The target was an anti-sigma factor antagonist from Eubacteriales: MLDINMKENGKELTVELKGELNVGTSPELEQALKGKLEEVDKLIFDLSGLEYISSAGLRVLLFSHQTVSKNGTMIIRNLTDEVKDIFEVTGFSDAMNIE

The starting binder was a nanobody: EVQLVESGGGLVQPGGSLRLSCAASDYLFSTNIIGWYRQAPGKGREFVAAILDEDLTAYADSVKGRFTISRDNSKNTVYLQMNSLRAEDTAVYYCAAIRTGNGFYIYWGQGTQVTVSS

The predicted pose of the binder on its target:
Amino acid sequence: MLDINMKENGKELTVELKGELNVGTSPELEQALKGKLEEVDKLIFDLSGLEYISSAGLRVLLFSHQTVSKNGTMIIRNLTDEVKDIFEVTGFSDAMNIE
Amino acid sequence: EVQLVESGGGLVQPGGSLRLSCAASDYLFSTNIIGWYRQAPGKGREFVAAILDEDLTAYADSVKGRFTISRDNSKNTVYLQMNSLRAEDTAVYYCAAIRTGNGFYIYWGQGTQVTVSS
């Protein structure tokens, strides 16, 4: 299960995720982001409620990073211990802006 | 059988280029994240680049603009084109496949030596 809460403030988009971002739930996030990433200067993923991420979920985050980085900045905040370990093992902590 | 085989390493002068290849079994190649990591003597293994599909790539800051990761799905192979090589790029380069399911698994190749020396 994945709960997605999106907050828009001008050209800043904050996406709060709760639950798991996996092969079954990643399409929900992709659909929610459709058409929004090219219009923002700053994208914030608040992952404080995210308990798991799979390779499918990492694909969505990396796609978002590449899209936003053309004209702005993506920030990931509040990694849980489990997701933080996955980012460190994969090297994505070195590829992304994590606060 | 689950297999990752690196090739293309060697000795090169500073400013030179090498292309590394990573041949992967069908199991590891399909939906997995495939990447390159390196380990210099006396240091830990560090991330270099990863590819999720042809246009979805990530790079460590130290190699951006100099290294390019790509994949050839017809050969189940991932490449790392390394340009403008520097002495600090000297390391054993490992291909890795990252698979998720009921856990988070990394499958490592055996490594290929890259030495950048004048």

The site was mostly helical, with a hydrophobic patch of target L58, L62, I86 and F92 accompanied by polar S55, R59, Q66 and T90 and by the Y52–S54 loop. The binder's CDR2 lay along target R59–Q66, its CDR3 reached Y52–S55 and I86–T90, and CDR1 and framework residues Y37 and F47 completed the interface. Numbering is sequential along each chain, not by an antibody scheme. Nothing here was measured; all structures and outcomes were predicted.

Against the target, T100D in CDR3 made for a better predicted binder. Threonine had packed against target S54 and S55 and hydrogen-bonded to the side chain and backbone of S55. Aspartate kept both bonds and added one to target Y52, plausibly because a carboxylate can accept from several donors. This design became the incumbent.

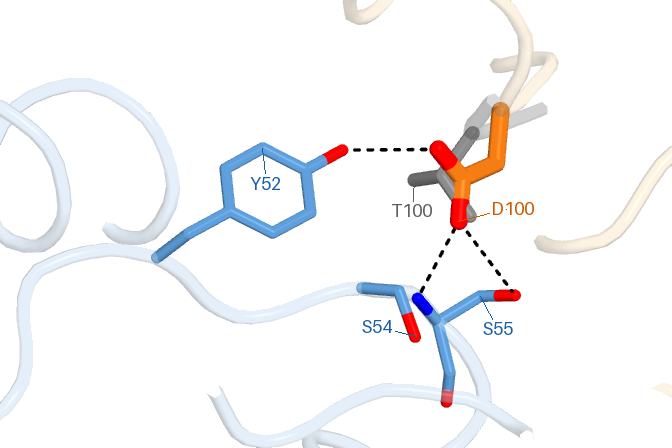
T100D beside target Y52, S54 and S55, with the old side chain gray, the new one orange and the target's residues blue. These views use one predicted model apiece and draw its polar contacts as dashes; the text follows the consensus of the predictions, so the two can differ.

Computed against the incumbent, D100I was negative for binding. Isoleucine reached target I86, but it bonded to S55 only through its backbone and lost the bond to Y52. Hydrophobic contact apparently could not replace the carboxylate's polar interactions.

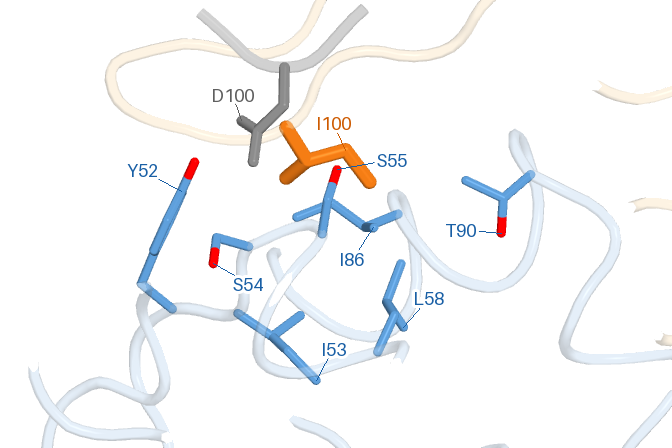
D100I near target Y52, S55 and I86.

With L52F in CDR2, the predicted interaction was essentially unaffected. Leucine had touched target R59 and F92, and the ring added target L58 and L62. The wider contact brought no evident benefit, so leucine stayed.

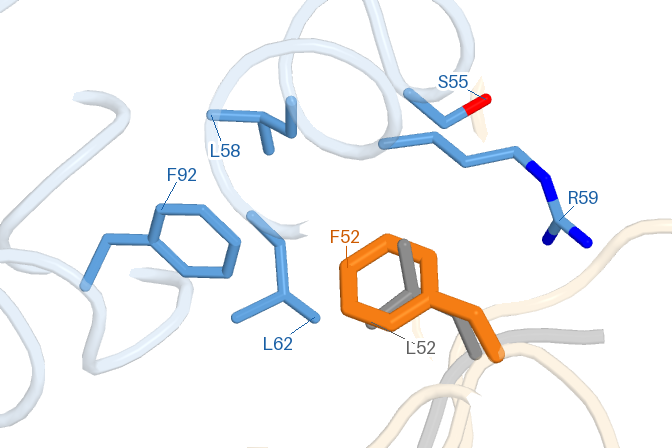
L52F among target L58, R59, L62 and F92.

I98Y, D100L and F104M together made a far looser binder in the prediction. These CDR3 positions had covered target Y52, S54, S55, I86 and T90. No reliable pose emerged, so losing the aspartate's hydrogen bonds was only one possible cause.

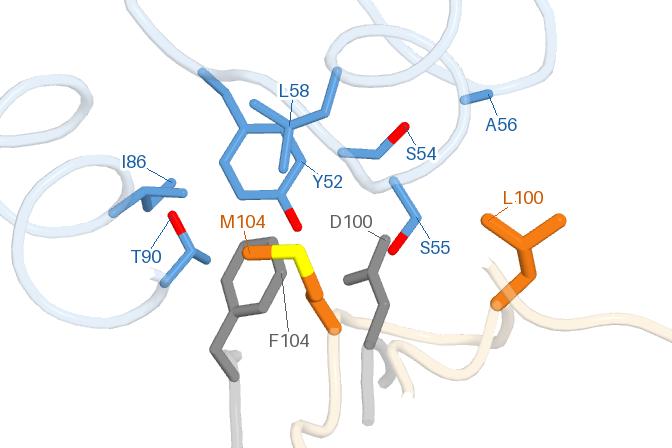
F104M and D100L near target Y52, S55 and I86.

The computed binding call for T57W in CDR2 was a loss. Both residues bonded to target Q66 through their own backbone, and the indole found no new partner. The contacts did not explain the decline.

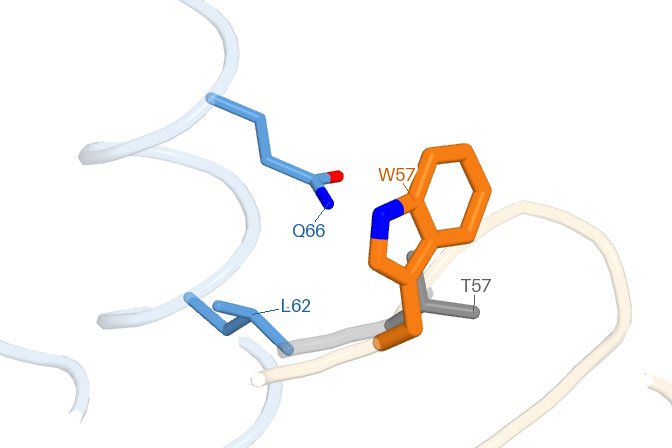
T57W beside target L62 and Q66.

Judged against the incumbent, the design with L56Y, Y59K and D100Y had a far looser predicted hold. In CDR2, L56 had rested on target R59, L62 and F63, while Y59 only grazed A95. The new complex was too uncertain to interpret, though it had again given up the D100 carboxylate.

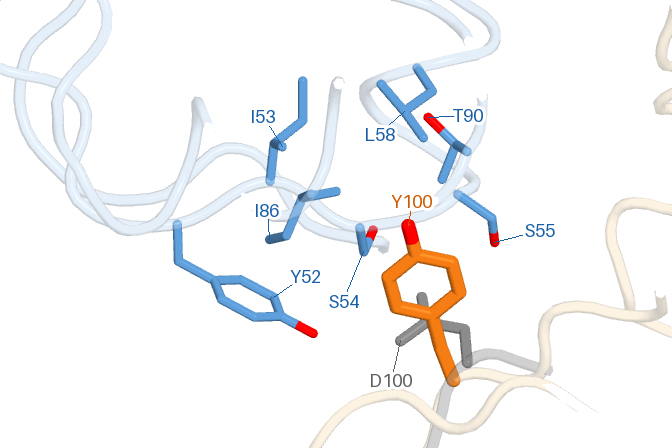
D100Y near target Y52, S54 and S55.

T57Y made for a worse predicted binder. Tyrosine retained the backbone bond to target Q66 and packed against that residue, and binder D55 gained its own backbone bond there. With tryptophan also disfavored, position 57 seemed ill suited to large aromatics, despite the extra contacts.

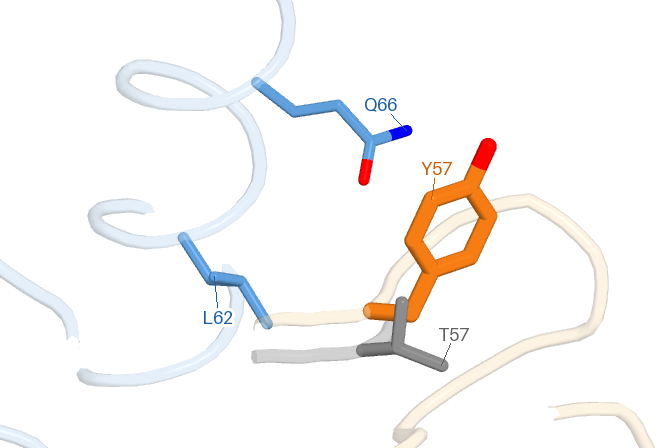
T57Y beside target L62 and Q66.

The computed effect of I33L, T57Y and F104Y was negative for binding. In CDR1, residue 33 switched from target T90 to F92. Binder Y104 added hydrogen bonds to the target backbone at I53 and S55, but binder L52 lost F92. Since T57Y had been unfavorable alone, the other edits could not be judged separately.

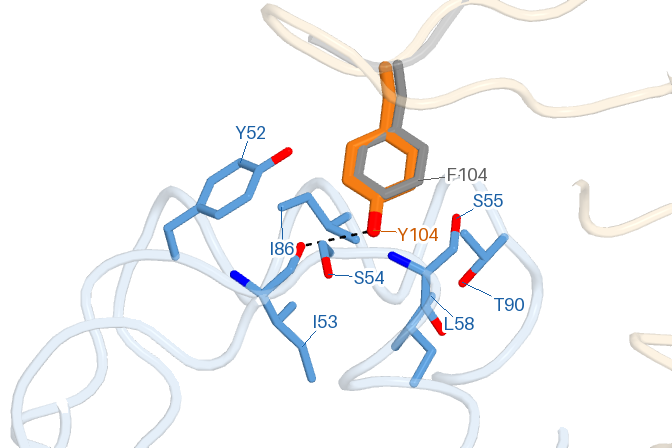
F104Y among target I53, S55, I86 and T90.

With T31D, N32Y and A58L, the modelled interaction was favored. In CDR2, alanine 58 had reached only target L62, whereas leucine extended to F92 and A95. In CDR1, D31 made only glancing contact and Y32 gave up asparagine's bond to target S55. Binder S30 and D55 gained backbone bonds to target R59 and Q66, respectively. Fuller coverage of the hydrophobic patch was a plausible explanation, although no edit was isolated. All three passed into the new incumbent.

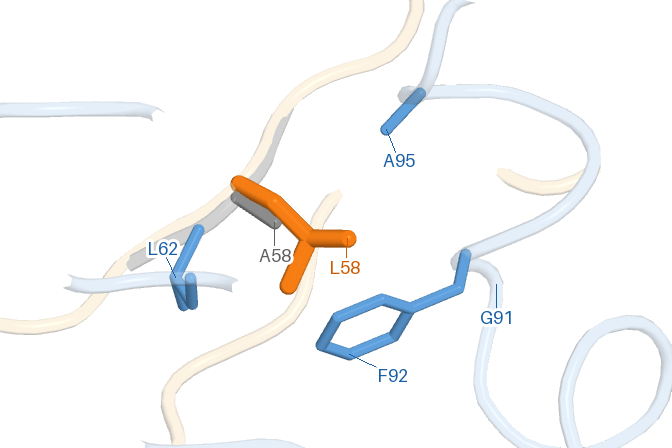
A58L beside target L62, F92 and A95.

S30G, L58R and I98V were predicted to loosen binding. Residue 30 lost its bond to target R59, arginine 58 kept only F92 of leucine's partners, and valine 98 no longer packed against T90. The pose shifted as well, perhaps because a charged side chain sat poorly on the hydrophobic patch.

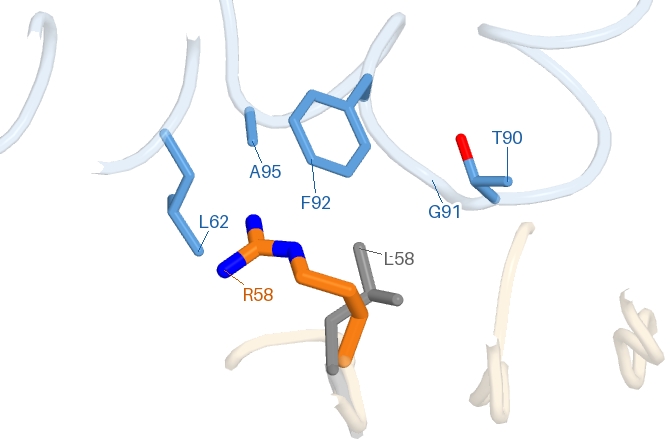
L58R near target L62, F92 and A95, with the old binder laid onto the new pose.

For D55N, L58I and F104M, the computed call was a loss. Isoleucine preserved the packing at binder position 58, but N55 lost the backbone bond to target Q66. Binder F104 had spanned target S54, L58, I86 and T90; methionine kept only I86, suggesting that the ring's breadth mattered.

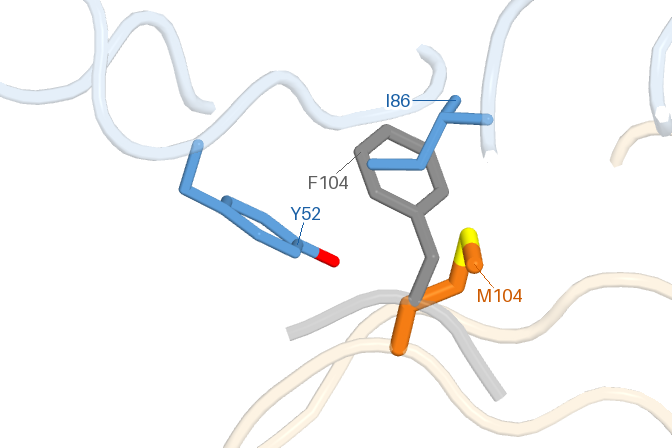
F104M near target Y52 and I86, with the old binder laid onto the new pose.

With A50L, L56I and I98L, the predicted hold was looser than the incumbent's. In CDR2, L50 gained packing against target F92 while I56 lost R59, and in CDR3, L98 still met T90. Binder S30 also lost its bond to R59. These mixed changes pointed to no single edit.

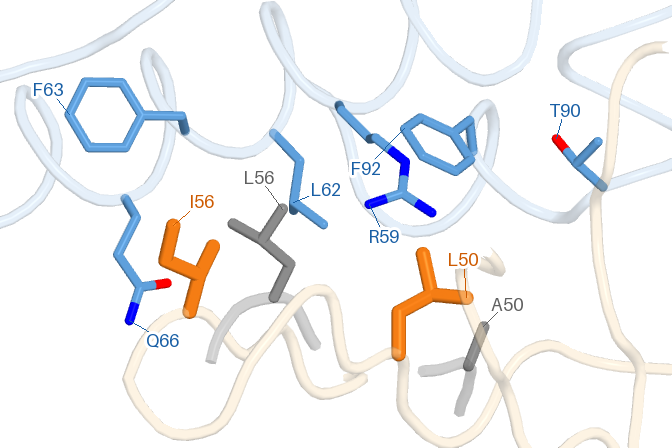
L56I and A50L near target R59, L62, F63 and F92.

I33T, L52Y and L56P made for a far worse predicted binder, with no trustworthy pose. The two leucines had together covered target L58, R59, L62, F63 and F92, and binder I33 had met T90. Added polarity or proline's constraint on CDR2 might have disrupted that surface.

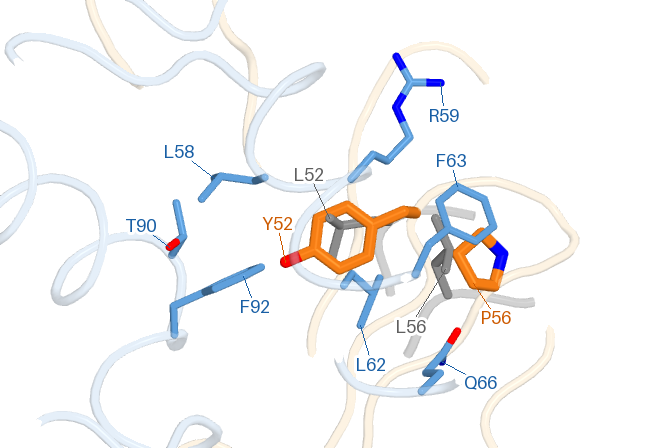
L52Y and L56P near target R59, L62 and F63.

Computed against the incumbent, I33L, L52I and F104Y came out negative. Binder L33 stayed on target T90, but I52 retained only R59 packing, losing target L58, L62 and F92 and the backbone bond to R59. Binder Y104 again bonded to the target backbone, this time shedding target L58 and T90. Neither design with those extra bonds improved on its incumbent.

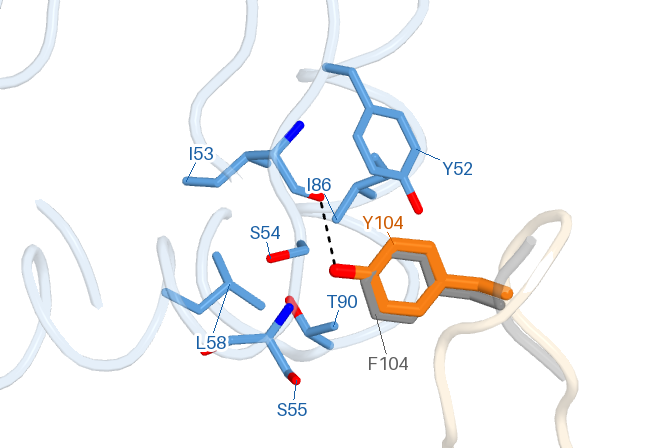
F104Y beside target Y52, I53, S55 and I86.

Under I33V, I98D and I106Y, the predicted interaction was strongly disfavored. The three isoleucines had lain against target V89 and T90. Burying a charge at position 98 could have been costly, but there was no dependable pose to check this against.

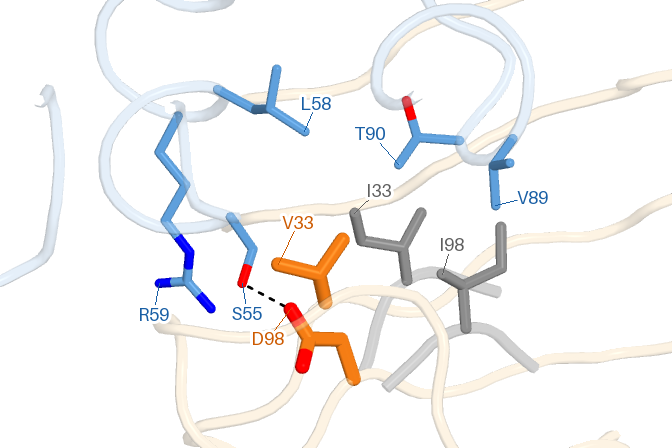
I33V and I98D near target S55, V89 and T90.

L52A, L56I and R99G were predicted to make a far tighter binder. Alanine 52 kept only its packing against target R59, I56 retained R59, L62 and F63, and G99 brushed S55 where arginine had made no steady contact. Meanwhile, binder I33 left target T90 for S55, L58 and L62. A smaller residue 52 or a more flexible CDR3 may have allowed that repacking, but their contributions could not be separated. This design became the incumbent.

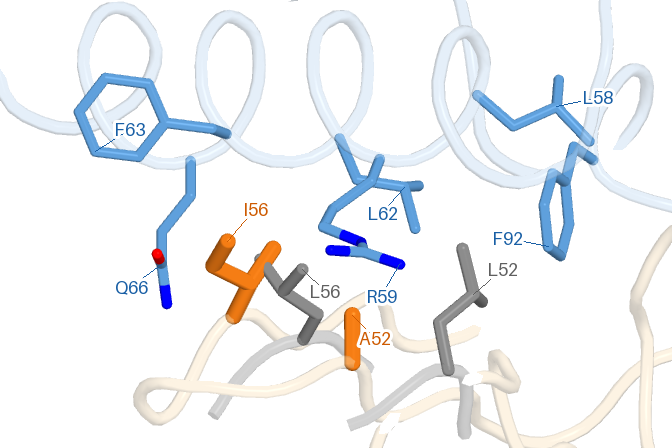
L56I and L52A beside target R59, L62 and F63.

The computed call for A50L, I98W and G103E was a large loss. Binder L50 reached target L62 and W98 reached target L58, the very partners that binder I33 lost. Framework F47 also lost target F92, and E103 in CDR3 made no steady contact. The bulkier residues may have crowded out existing packing.

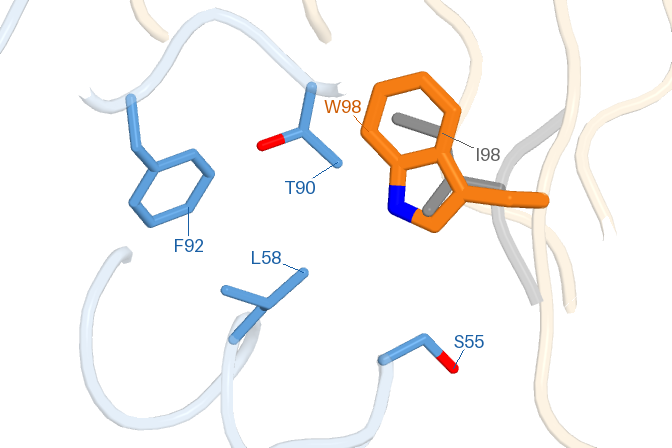
I98W among target L58, T90 and F92.

Judged against the incumbent, D31Y, A52L and D55Y gave a looser predicted hold. Binder Y31 gained a backbone bond to target R59 and Y55 kept the one to Q66, but F104 lost its bond to target Y52. The restored leucine touched only R59, as alanine had. That fitted a preference for a small residue here, though either tyrosine could also have contributed.

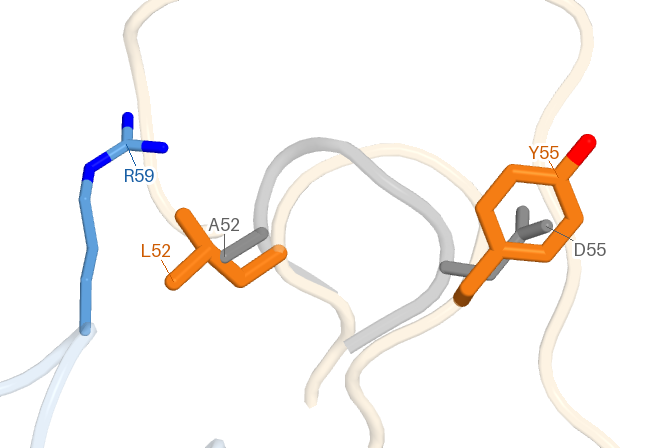
A52L and D55Y beside target R59.

The best design overall carried T31D, N32Y, L52A, L56I, A58L, R99G and T100D, and was predicted to bind far better than the start: EVQLVESGGGLVQPGGSLRLSCAASDYLFSDYIIGWYRQAPGKGREFVAAIADEDITLYADSVKGRFTISRDNSKNTVYLQMNSLRAEDTAVYYCAAIGDGNGFYIYWGQGTQVTVSS

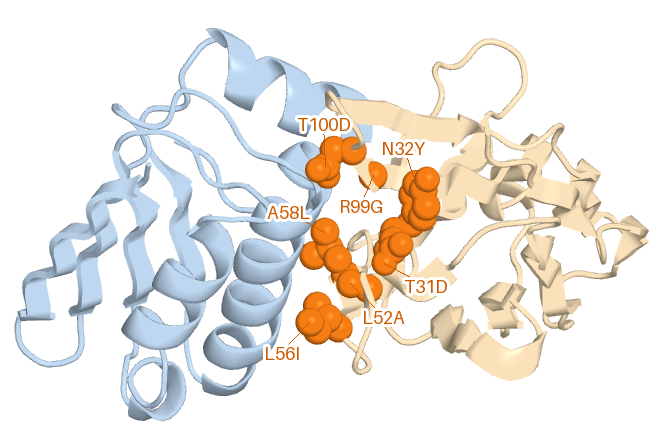
The final complex, with the target pale blue, the binder pale orange and side chains that differ from the start as orange spheres.

For this target, the predictions favored a hydrophobic center of moderately sized side chains. Binder I33, I56, L58 and I98, supported by F47, covered target L58, L62, F63, T90 and F92, while binder F104 and I106 extended the packing to I86 and V89. Small residues at binder positions 50, 52 and 99 accompanied the best arrangement, although that evidence came from combined edits.

At the edges, they favored polar partners. The clearest was aspartate at binder position 100, beside target S54 and S55. In the final model, binder D53 also formed a salt bridge with target R59, D55 and T57 bonded to Q66, and Y37 bonded to the backbone of T90.

Single edits argued against isoleucine at binder position 100 and large aromatics at 57. Less certainly, combined edits argued against charge at 58 or 98, extra bulk at 50 or 98, and replacing F104. Additional contacts alone did not reliably improve predicted binding.